# A nanobody against a cupin domain, one mutation at a time

The surface this nanobody covers is built from strands, neighbouring loops and a little helix, with acidic side chains scattered among aromatic and aliphatic ones. It belongs to an (S)-ureidoglycine aminohydrolase cupin domain-containing protein from Alphaproteobacteria.

Target sequence: MDALYFYDVTKLGTPEPGAPVPDRVVEGAPTNKTWEIEVTPDGSVSTGIWEVQGGAWRVVKETWEFCTIIEGESELIEDGKEPRRITVGDSFIMRPGHSYIWRVITPTKKIYVIREDV

Starting nanobody (VHH), 122 residues: QLQLVESGGGLVQAGGSLRLSCTASGFTRYMGWFRQGPGKEREFVASISRSGRYTYYADSVKGRFTISRDNAKNTLYLQMNSLKSEDTAVYYCATTNAPDVLTVTEEYYPYWGKGTRVTVSS

Predicted structure:
Amino acid sequence: MDALYFYDVTKLGTPEPGAPVPDRVVEGAPTNKTWEIEVTPDGSVSTGIWEVQGGAWRVVKETWEFCTIIEGESELIEDGKEPRRITVGDSFIMRPGHSYIWRVITPTKKIYVIREDV
Amino acid sequence: QLQLVESGGGLVQAGGSLRLSCTASGFTRYMGWFRQGPGKEREFVASISRSGRYTYYADSVKGRFTISRDNAKNTLYLQMNSLKSEDTAVYYCATTNAPDVLTVTEEYYPYWGKGTRVTVSS
Repeated sequence: MDALYFYDVTKLGTPEPGAPVPDRVVEGAPTNKTWEIEVTPDGSVSTGIWEVQGGAWRVVKETWEFCTIIEGESELIEDGKEPRRITVGDSFIMRPGHSYIWRVITPTKKIYVIREDV
Repeated sequence: QLQLVESGGGLVQAGGSLRLSCTASGFTRYMGWFRQGPGKEREFVASISRSGRYTYYADSVKGRFTISRDNAKNTLYLQMNSLKSEDTAVYYCATTNAPDVLTVTEEYYPYWGKGTRVTVSS
């Protein structure tokens, strides 16, 4: 096994398609694609590339996640707060036990690292 | 290649109970059960998040079926109670590793088992 892995969005294979359940959709018909790159043997950490387009939905986080936006633009909207714009180069943590709206402005792609609660 | 193997199917009298299992050969984030009755299209039964906190059920099985999972054993369960003849079907386990995709739509599950047959006799 190589010591290093380098993410390359130009060499991704076939993504897993997805969409939020209808009761979490706020606007339009958002859909997403996931390229899972690695999961640790015990399943506690996963990383990959994720892309979303076509609307807005309420994110409900069960997991801890670090991600970096690598393409496009979206907004994150916590209840009662001003929208926070996110675009290429932005990095942030999504903590478990919280929810907020993700609104897509242009198709948005992220590299993610997720810690699954065991 | 991620493998899913269902078990626990069989013949049971109407009103009876049966527990299905599905063992995965690797990591599974979201899991679901689908079924296909004789001469029918495959339909959604239930789905569950990795933590088990979020579940969805088809209206036809609510209150009678319970989905659960044991992540230490990589195993998904379907407890089926108060079985009816219309529950006769091949039951399929399915999974996706896409984040934030707890869904009822079979198109969003790329990995499937071969199914286990449940027959409910009157």

All structures and binding changes here are computed, and none is measured. Numbering runs sequentially along each chain and follows no antibody scheme. Each round makes a mutation in the nanobody and compares the variant with the template, meaning the best design so far.

## CDR2 and the target's E62 loop

Does the S51F variant retain, exceed or fall short of the template's binding? It is predicted to fall short. In CDR2, the binder's second binding loop, S51 hydrogen-bonds to target E62. Phenylalanine has no hydroxyl to offer that carboxylate and needs much more room, either of which may explain why the variant cannot be placed reliably on the target.

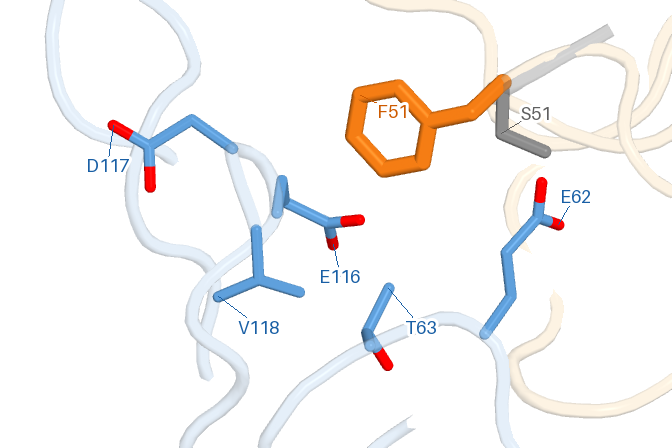
S51F is shown with the old side chain in gray, the new one in orange, and target E62, T63, E116, D117 and V118 in blue. Each close-up shows one of several predicted models, with close polar atoms joined by dashes; a bond that most other predictions lack is treated as absent in the text.

The Y54V variant and the template bind about equally: true or false? False; the variant is predicted to bind better. Binder Y54 rests against target V60 and E62, whereas valine only grazes target R24 and E62. Elsewhere, binder V101 gains packing against target A19. The thinner local contacts do not explain the improvement, though a smaller residue may let the binder settle differently. Y54V is carried forward.

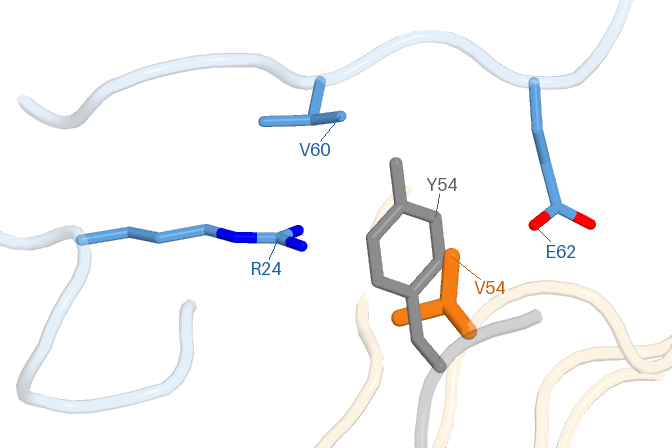
Y54V is shown beside target R24, V60 and E62.

## Charged and aromatic contacts across the binding loops

True or false: D100T changes binding very little? False; modelled binding deteriorates sharply. In the template, D100 of CDR3 forms salt bridges with target K61 and K110, despite lying near the like-charged target E65. Threonine is neutral, and its variant has no dependable modelled arrangement. Attraction to the lysines probably outweighs the repulsion in this template.

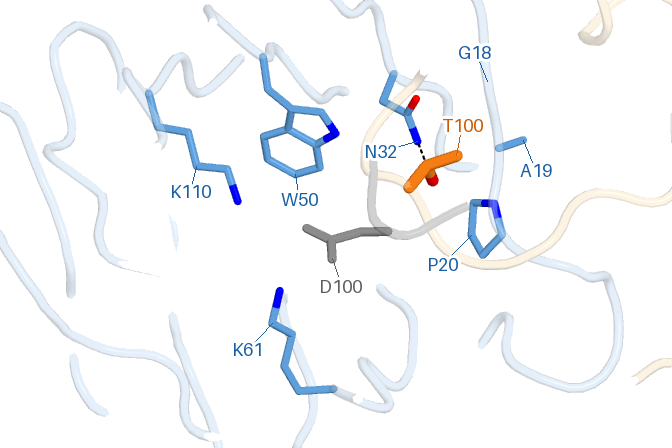
D100T is shown with target residues including N32, W50, K61 and K110.

Is binding preserved in the F27Y variant? No, it is predicted to be greatly reduced. F27 of CDR1 lies against target E36, V39, G43 and E116. Tyrosine adds only a hydroxyl, yet the binder's placement becomes uncertain. There may be no room for that group, or burying it may cost too much.

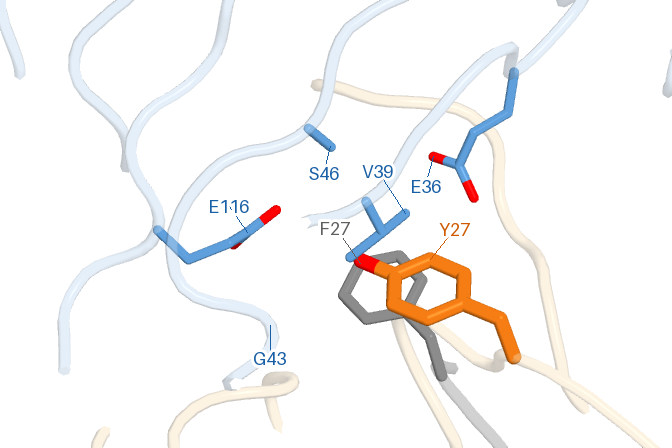
F27Y is shown among target E36, V39, G43, S46 and E116.

Is R29Y harmful or helpful? Very harmful, according to the prediction. R29 of CDR1 forms salt bridges with target E36 and E116 and a hydrogen bond with target S46. No convincing complex emerges with tyrosine, plausibly because a neutral ring cannot balance the neighbouring carboxylates as arginine does.

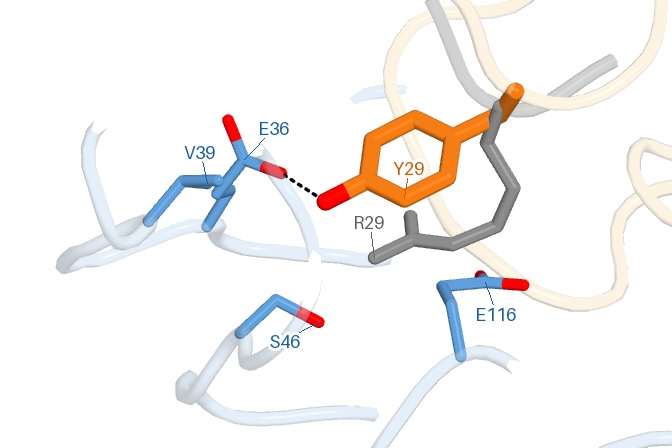
R29Y is shown with target E36, V39, S46 and E116.

Does the Y108R variant match, beat or trail the template? It trails far behind in predicted binding. Y108 of CDR3 covers target P17, G18 and A19, a stretch of small, uncharged residues well suited to a flat ring. Arginine finds no charge partner in that stretch, and the model cannot settle on a position for the variant.

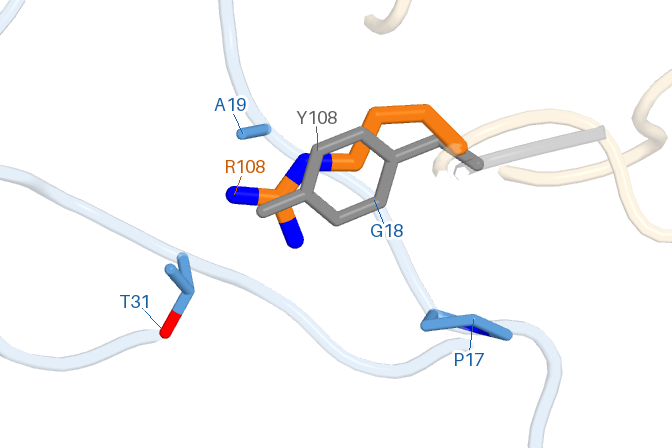
Y108R is shown beside target P17, G18, A19 and T31.

Is it true that the Y108K variant and the template bind about equally? No; the variant is expected to bind far worse. Lysine also removes the ring from target P17, G18 and A19, and again the complex is uncertain. Together, the two substitutions suggest that a flexible, positive side chain is a poor replacement for aromatic packing here.

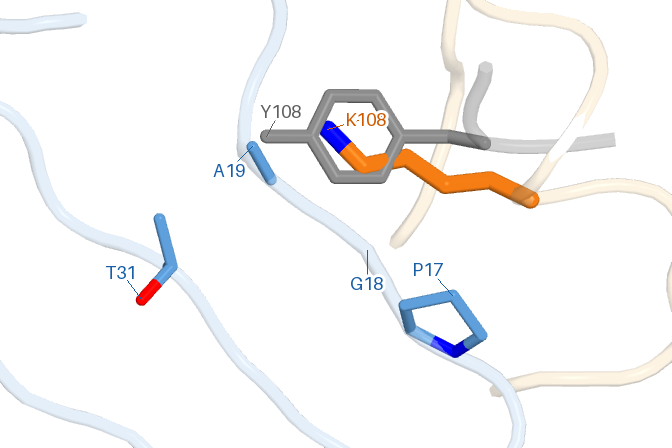
Y108K is shown beside target P17, G18, A19 and T31.

True or false: R53W makes little difference to binding? False; predicted binding deteriorates. R53 of CDR2 donates a hydrogen bond to the backbone of target V118, while tryptophan finds no lasting contact. The lost bond may matter, or the bulky ring may simply be awkward in this loop.

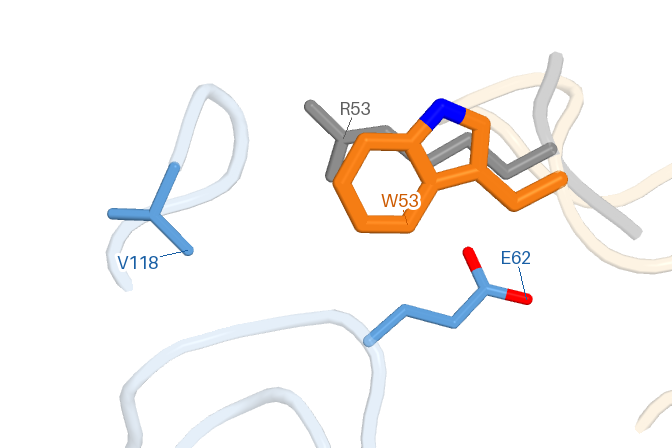
R53W is shown with target E62 and V118.

Does binding survive R29N intact? No, it drops steeply in the model. Asparagine can form hydrogen bonds, but it lacks the reach and charge with which binder R29 engages target E36, E116 and S46. The variant yields no trustworthy complex, suggesting that polarity alone is insufficient.

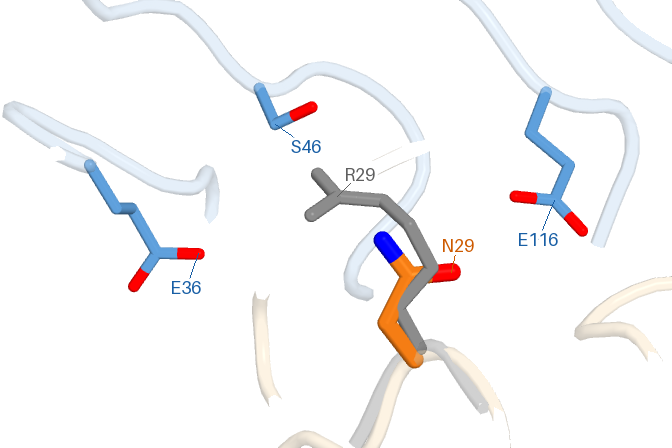
R29N is shown with target E36, S46 and E116.

Does S51D help or harm? It is predicted to do severe harm. The binder hydroxyl that bonds to target E62 gives way to a carboxylate, with target D117 also nearby. Repulsion between like charges is a likely cause, although the variant's structure is too uncertain to show it.

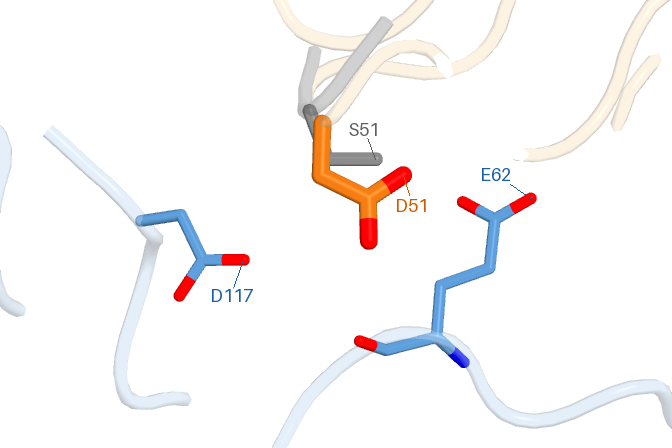
S51D is shown next to target E62 and D117.

## The target's strand face and flanking loops

Does the P99I variant retain, exceed or fall short of the template's binding? It is predicted to exceed it. P99 of CDR3 sits against target T34, W50 and Y112. Isoleucine keeps those contacts, reaches target I114 and makes backbone hydrogen bonds to target T34 and W50. Its branched hydrocarbon suits this largely nonpolar patch, and replacing proline frees a backbone NH, so both features may contribute.

Elsewhere, binder R53 and V54 gain hydrogen bonds with target E62, while binder Y111 loses its bond to target E16. The template becomes Y54V+P99I.

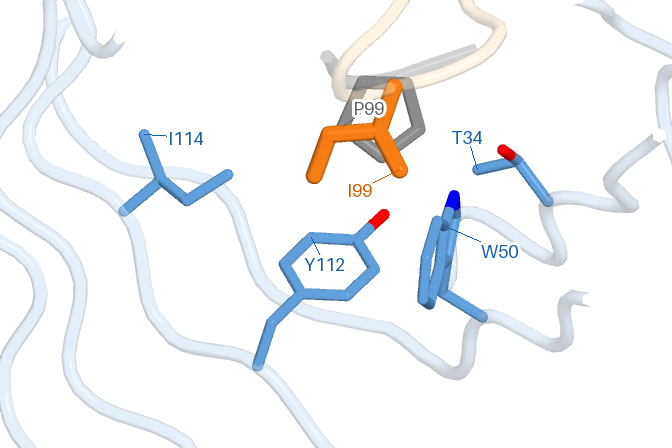
P99I is shown against target T34, W50, Y112 and I114.

The I99S variant binds about as well as this template: true or false? False; its computed binding is far worse. Serine keeps a backbone bond to target T34 and packing against target W50, but loses the bond to W50 and the packing with T34, Y112 and I114. Binder Y111 regains its bond to target E16, which seems poor compensation for leaving the nonpolar patch underfilled.

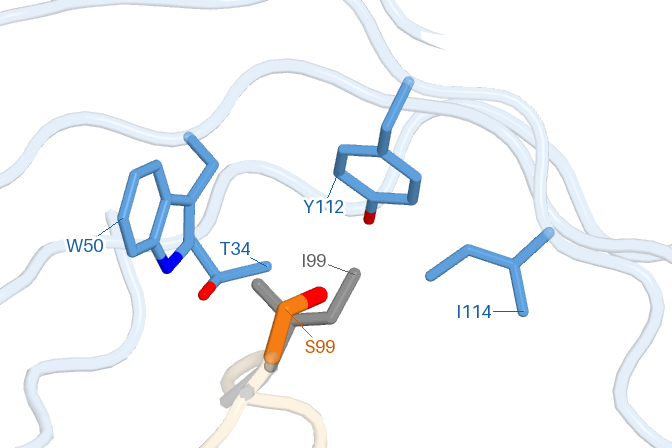
I99S is shown against target T34, W50, Y112 and I114.

Is it true that S51T changes binding very little? Yes, according to the prediction. Threonine keeps the hydrogen bond to target E62 and adds some packing against it. Set beside phenylalanine and aspartate, this suggests that the position favors a small, neutral hydrogen-bond donor. The template keeps S51.

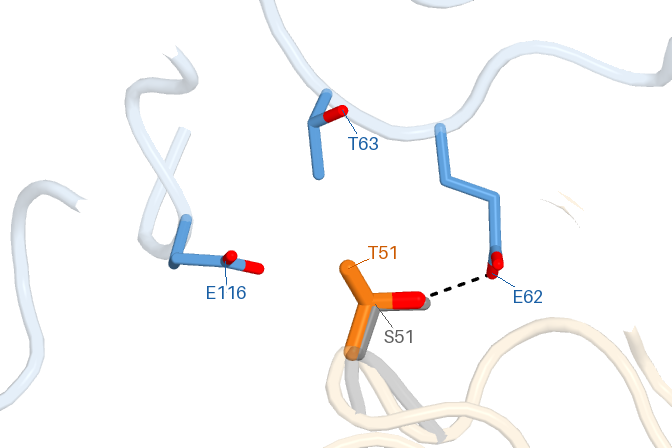
S51T is shown with target E62, T63 and E116.

Is binding preserved in the V101S variant? It is preserved and greatly improved in the model. V101 of CDR3 lies against target G18, A19 and P20. Serine still touches G18 and forms hydrogen bonds with target N32 and the backbone of target A19. A site that looks like a packing surface apparently has polar groups that a small hydroxyl can satisfy.

The effect may also be partly indirect. Binder Y56 gains a hydrogen bond to target R24, and binder D100 moves from target W50 to W57, while binder R53 and V54 lose their bonds to target E62. The template becomes Y54V+P99I+V101S.

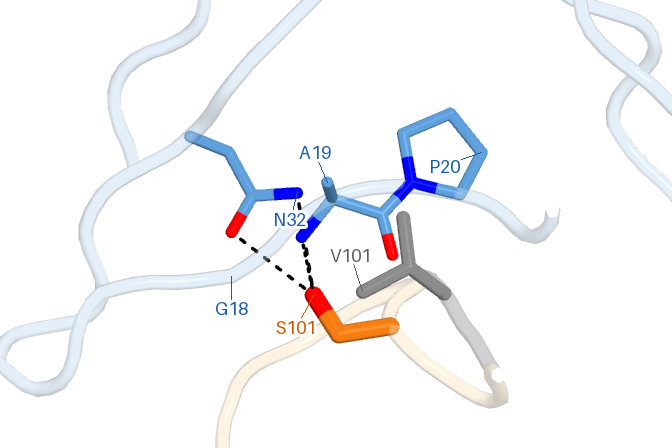
V101S is shown beside target G18, A19, P20 and N32.

Is I99W harmful or helpful? Strongly harmful, by the model's estimate. Tryptophan retains isoleucine's backbone bonds and its packing with target Y112 and I114, and even hydrogen-bonds to Y112. However, it trades packing against target T34 and W50 for T63. Binder F27, R50 and S101 also lose contacts with target E116, D117 and N32, respectively. The ring appears too large to fit without disturbing the wider interface.

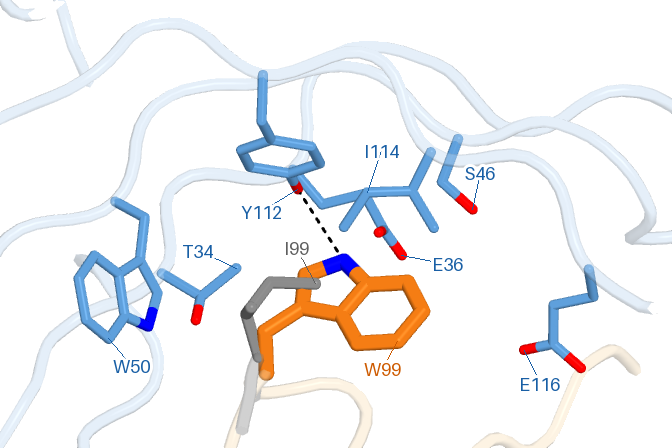
I99W is shown with target residues including T34, W50, Y112 and I114.

## Acidic side chains around the site

Does the R50S variant match, beat or trail the template? It trails in predicted binding. R50 of CDR2 forms a salt bridge with target D117, whereas serine only brushes target E62, T63 and D117. Binder R53 picks up a bridge to D117, but this apparently fails to make up the loss. Binder F27 and T103 also give up some packing.

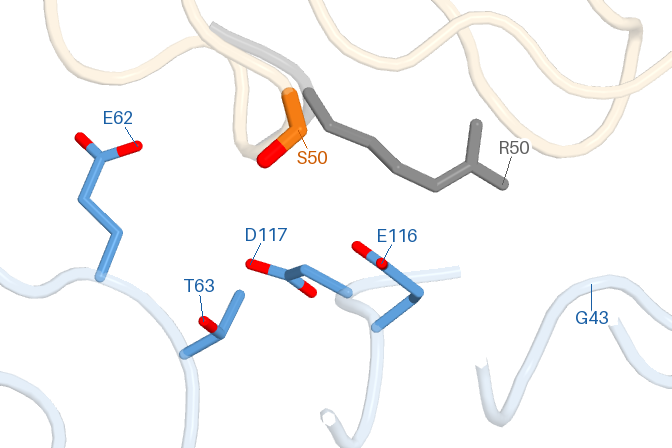
R50S is shown with target G43, E62, T63, E116 and D117.

The P110N variant and the template bind about equally: true or false? True, as modelled. P110, late in CDR3, makes only glancing contact with target E16, and asparagine similarly skims target E16 and P17. Neither side chain seems to contribute much, and P110 stays.

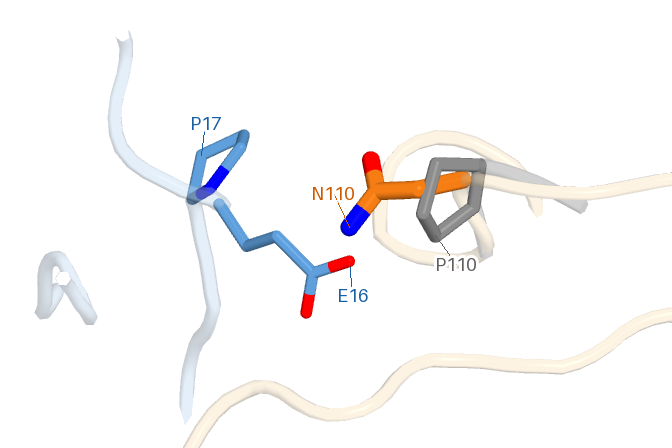
P110N is shown near target E16 and P17.

True or false: R29G leaves binding nearly unchanged? False; computed binding deteriorates badly. Glycine holds no stable contact with the target, so the links to target E36, E116 and S46 disappear. Binder F27, R50 and Y56 lose contacts too, and a new salt bridge between binder D100 and target K110 does not rescue the variant. All the replacements for R29 point to a need for its charge and reach.

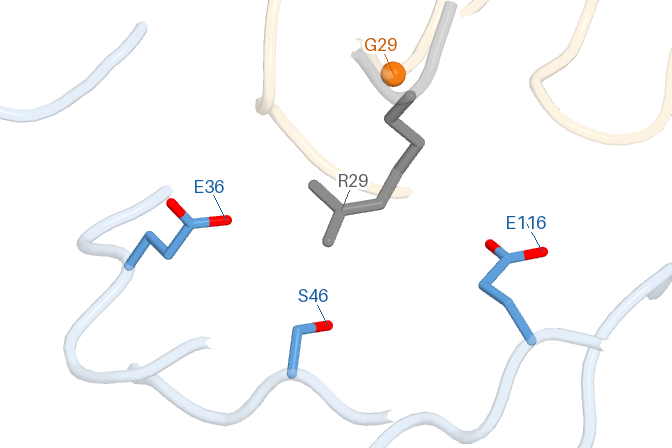
R29G is shown with target E36, S46 and E116.

Is binding preserved in the R53G variant? Yes, it is predicted to be essentially preserved. In this template, binder R53 scarcely reaches target E62 and V118. With glycine, the binder backbone at positions 53 and 54 bonds to target E62, while binder L102 loses a backbone bond to target V21. Arginine looks dispensable here, so tryptophan's earlier penalty may reflect bulk, though the templates differ. R53 stays.

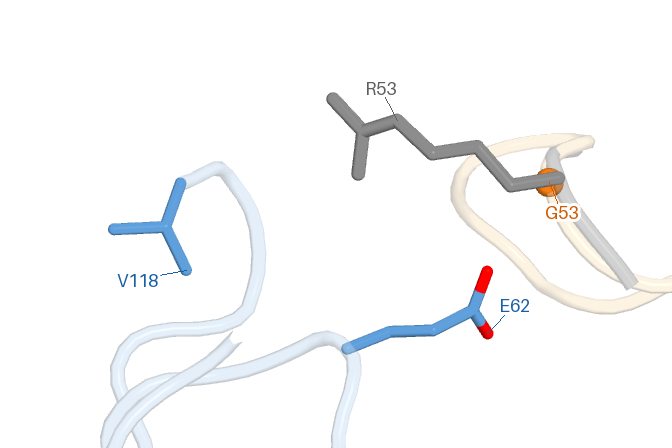
R53G is shown with target E62 and V118.

## The whole interface

The best design overall is Y54V+P99I+V101S. Its interface is modelled with confidence, and it is predicted to bind far better than the starting nanobody.

Final sequence: QLQLVESGGGLVQAGGSLRLSCTASGFTRYMGWFRQGPGKEREFVASISRSGRVTYYADSVKGRFTISRDNAKNTLYLQMNSLKSEDTAVYYCATTNAIDSLTVTEEYYPYWGKGTRVTVSS

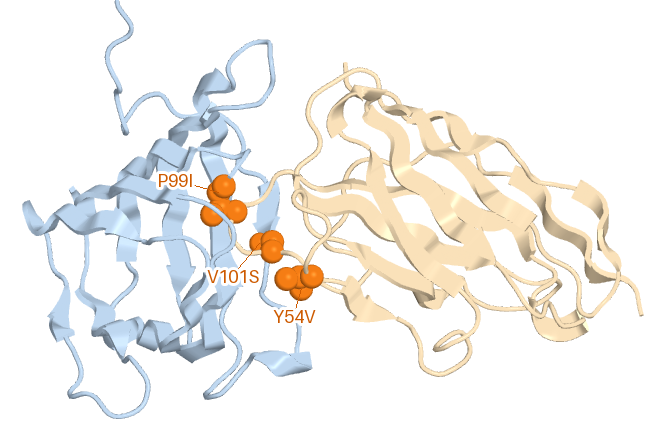
The final complex is shown with the target in pale blue, the binder in pale orange, and the side chains that differ from the start as orange spheres.

In the binder's CDR3, the predictions favor a medium-sized hydrophobic residue at 99, with isoleucine covering target T34, W50, Y112 and I114 while its backbone forms hydrogen bonds. They also favor aspartate at 100, a small hydroxyl at 101 for target N32 and the A19 backbone, and an aromatic ring at 108 over target P17 to A19.

In CDR1, they favor phenylalanine at 27 and arginine at 29, which pairs with target E36 and E116. In CDR2, they favor arginine at 50 for target D117, serine or threonine at 51 for target E62, and valine over tyrosine at 54. Binder positions 53 and 110 seem less demanding, tolerating glycine and asparagine, respectively.

The changes to avoid, on these predictions, are removing the binder's charge at 29, 50 or 100, placing an acid at 51, adding a hydroxyl to the ring at 27, and swapping the ring at 108 for a positive side chain. Large aromatics fare poorly at 51, 53 and 99, and a side chain as small and polar as serine at 99 leaves much of the target's nonpolar patch uncovered.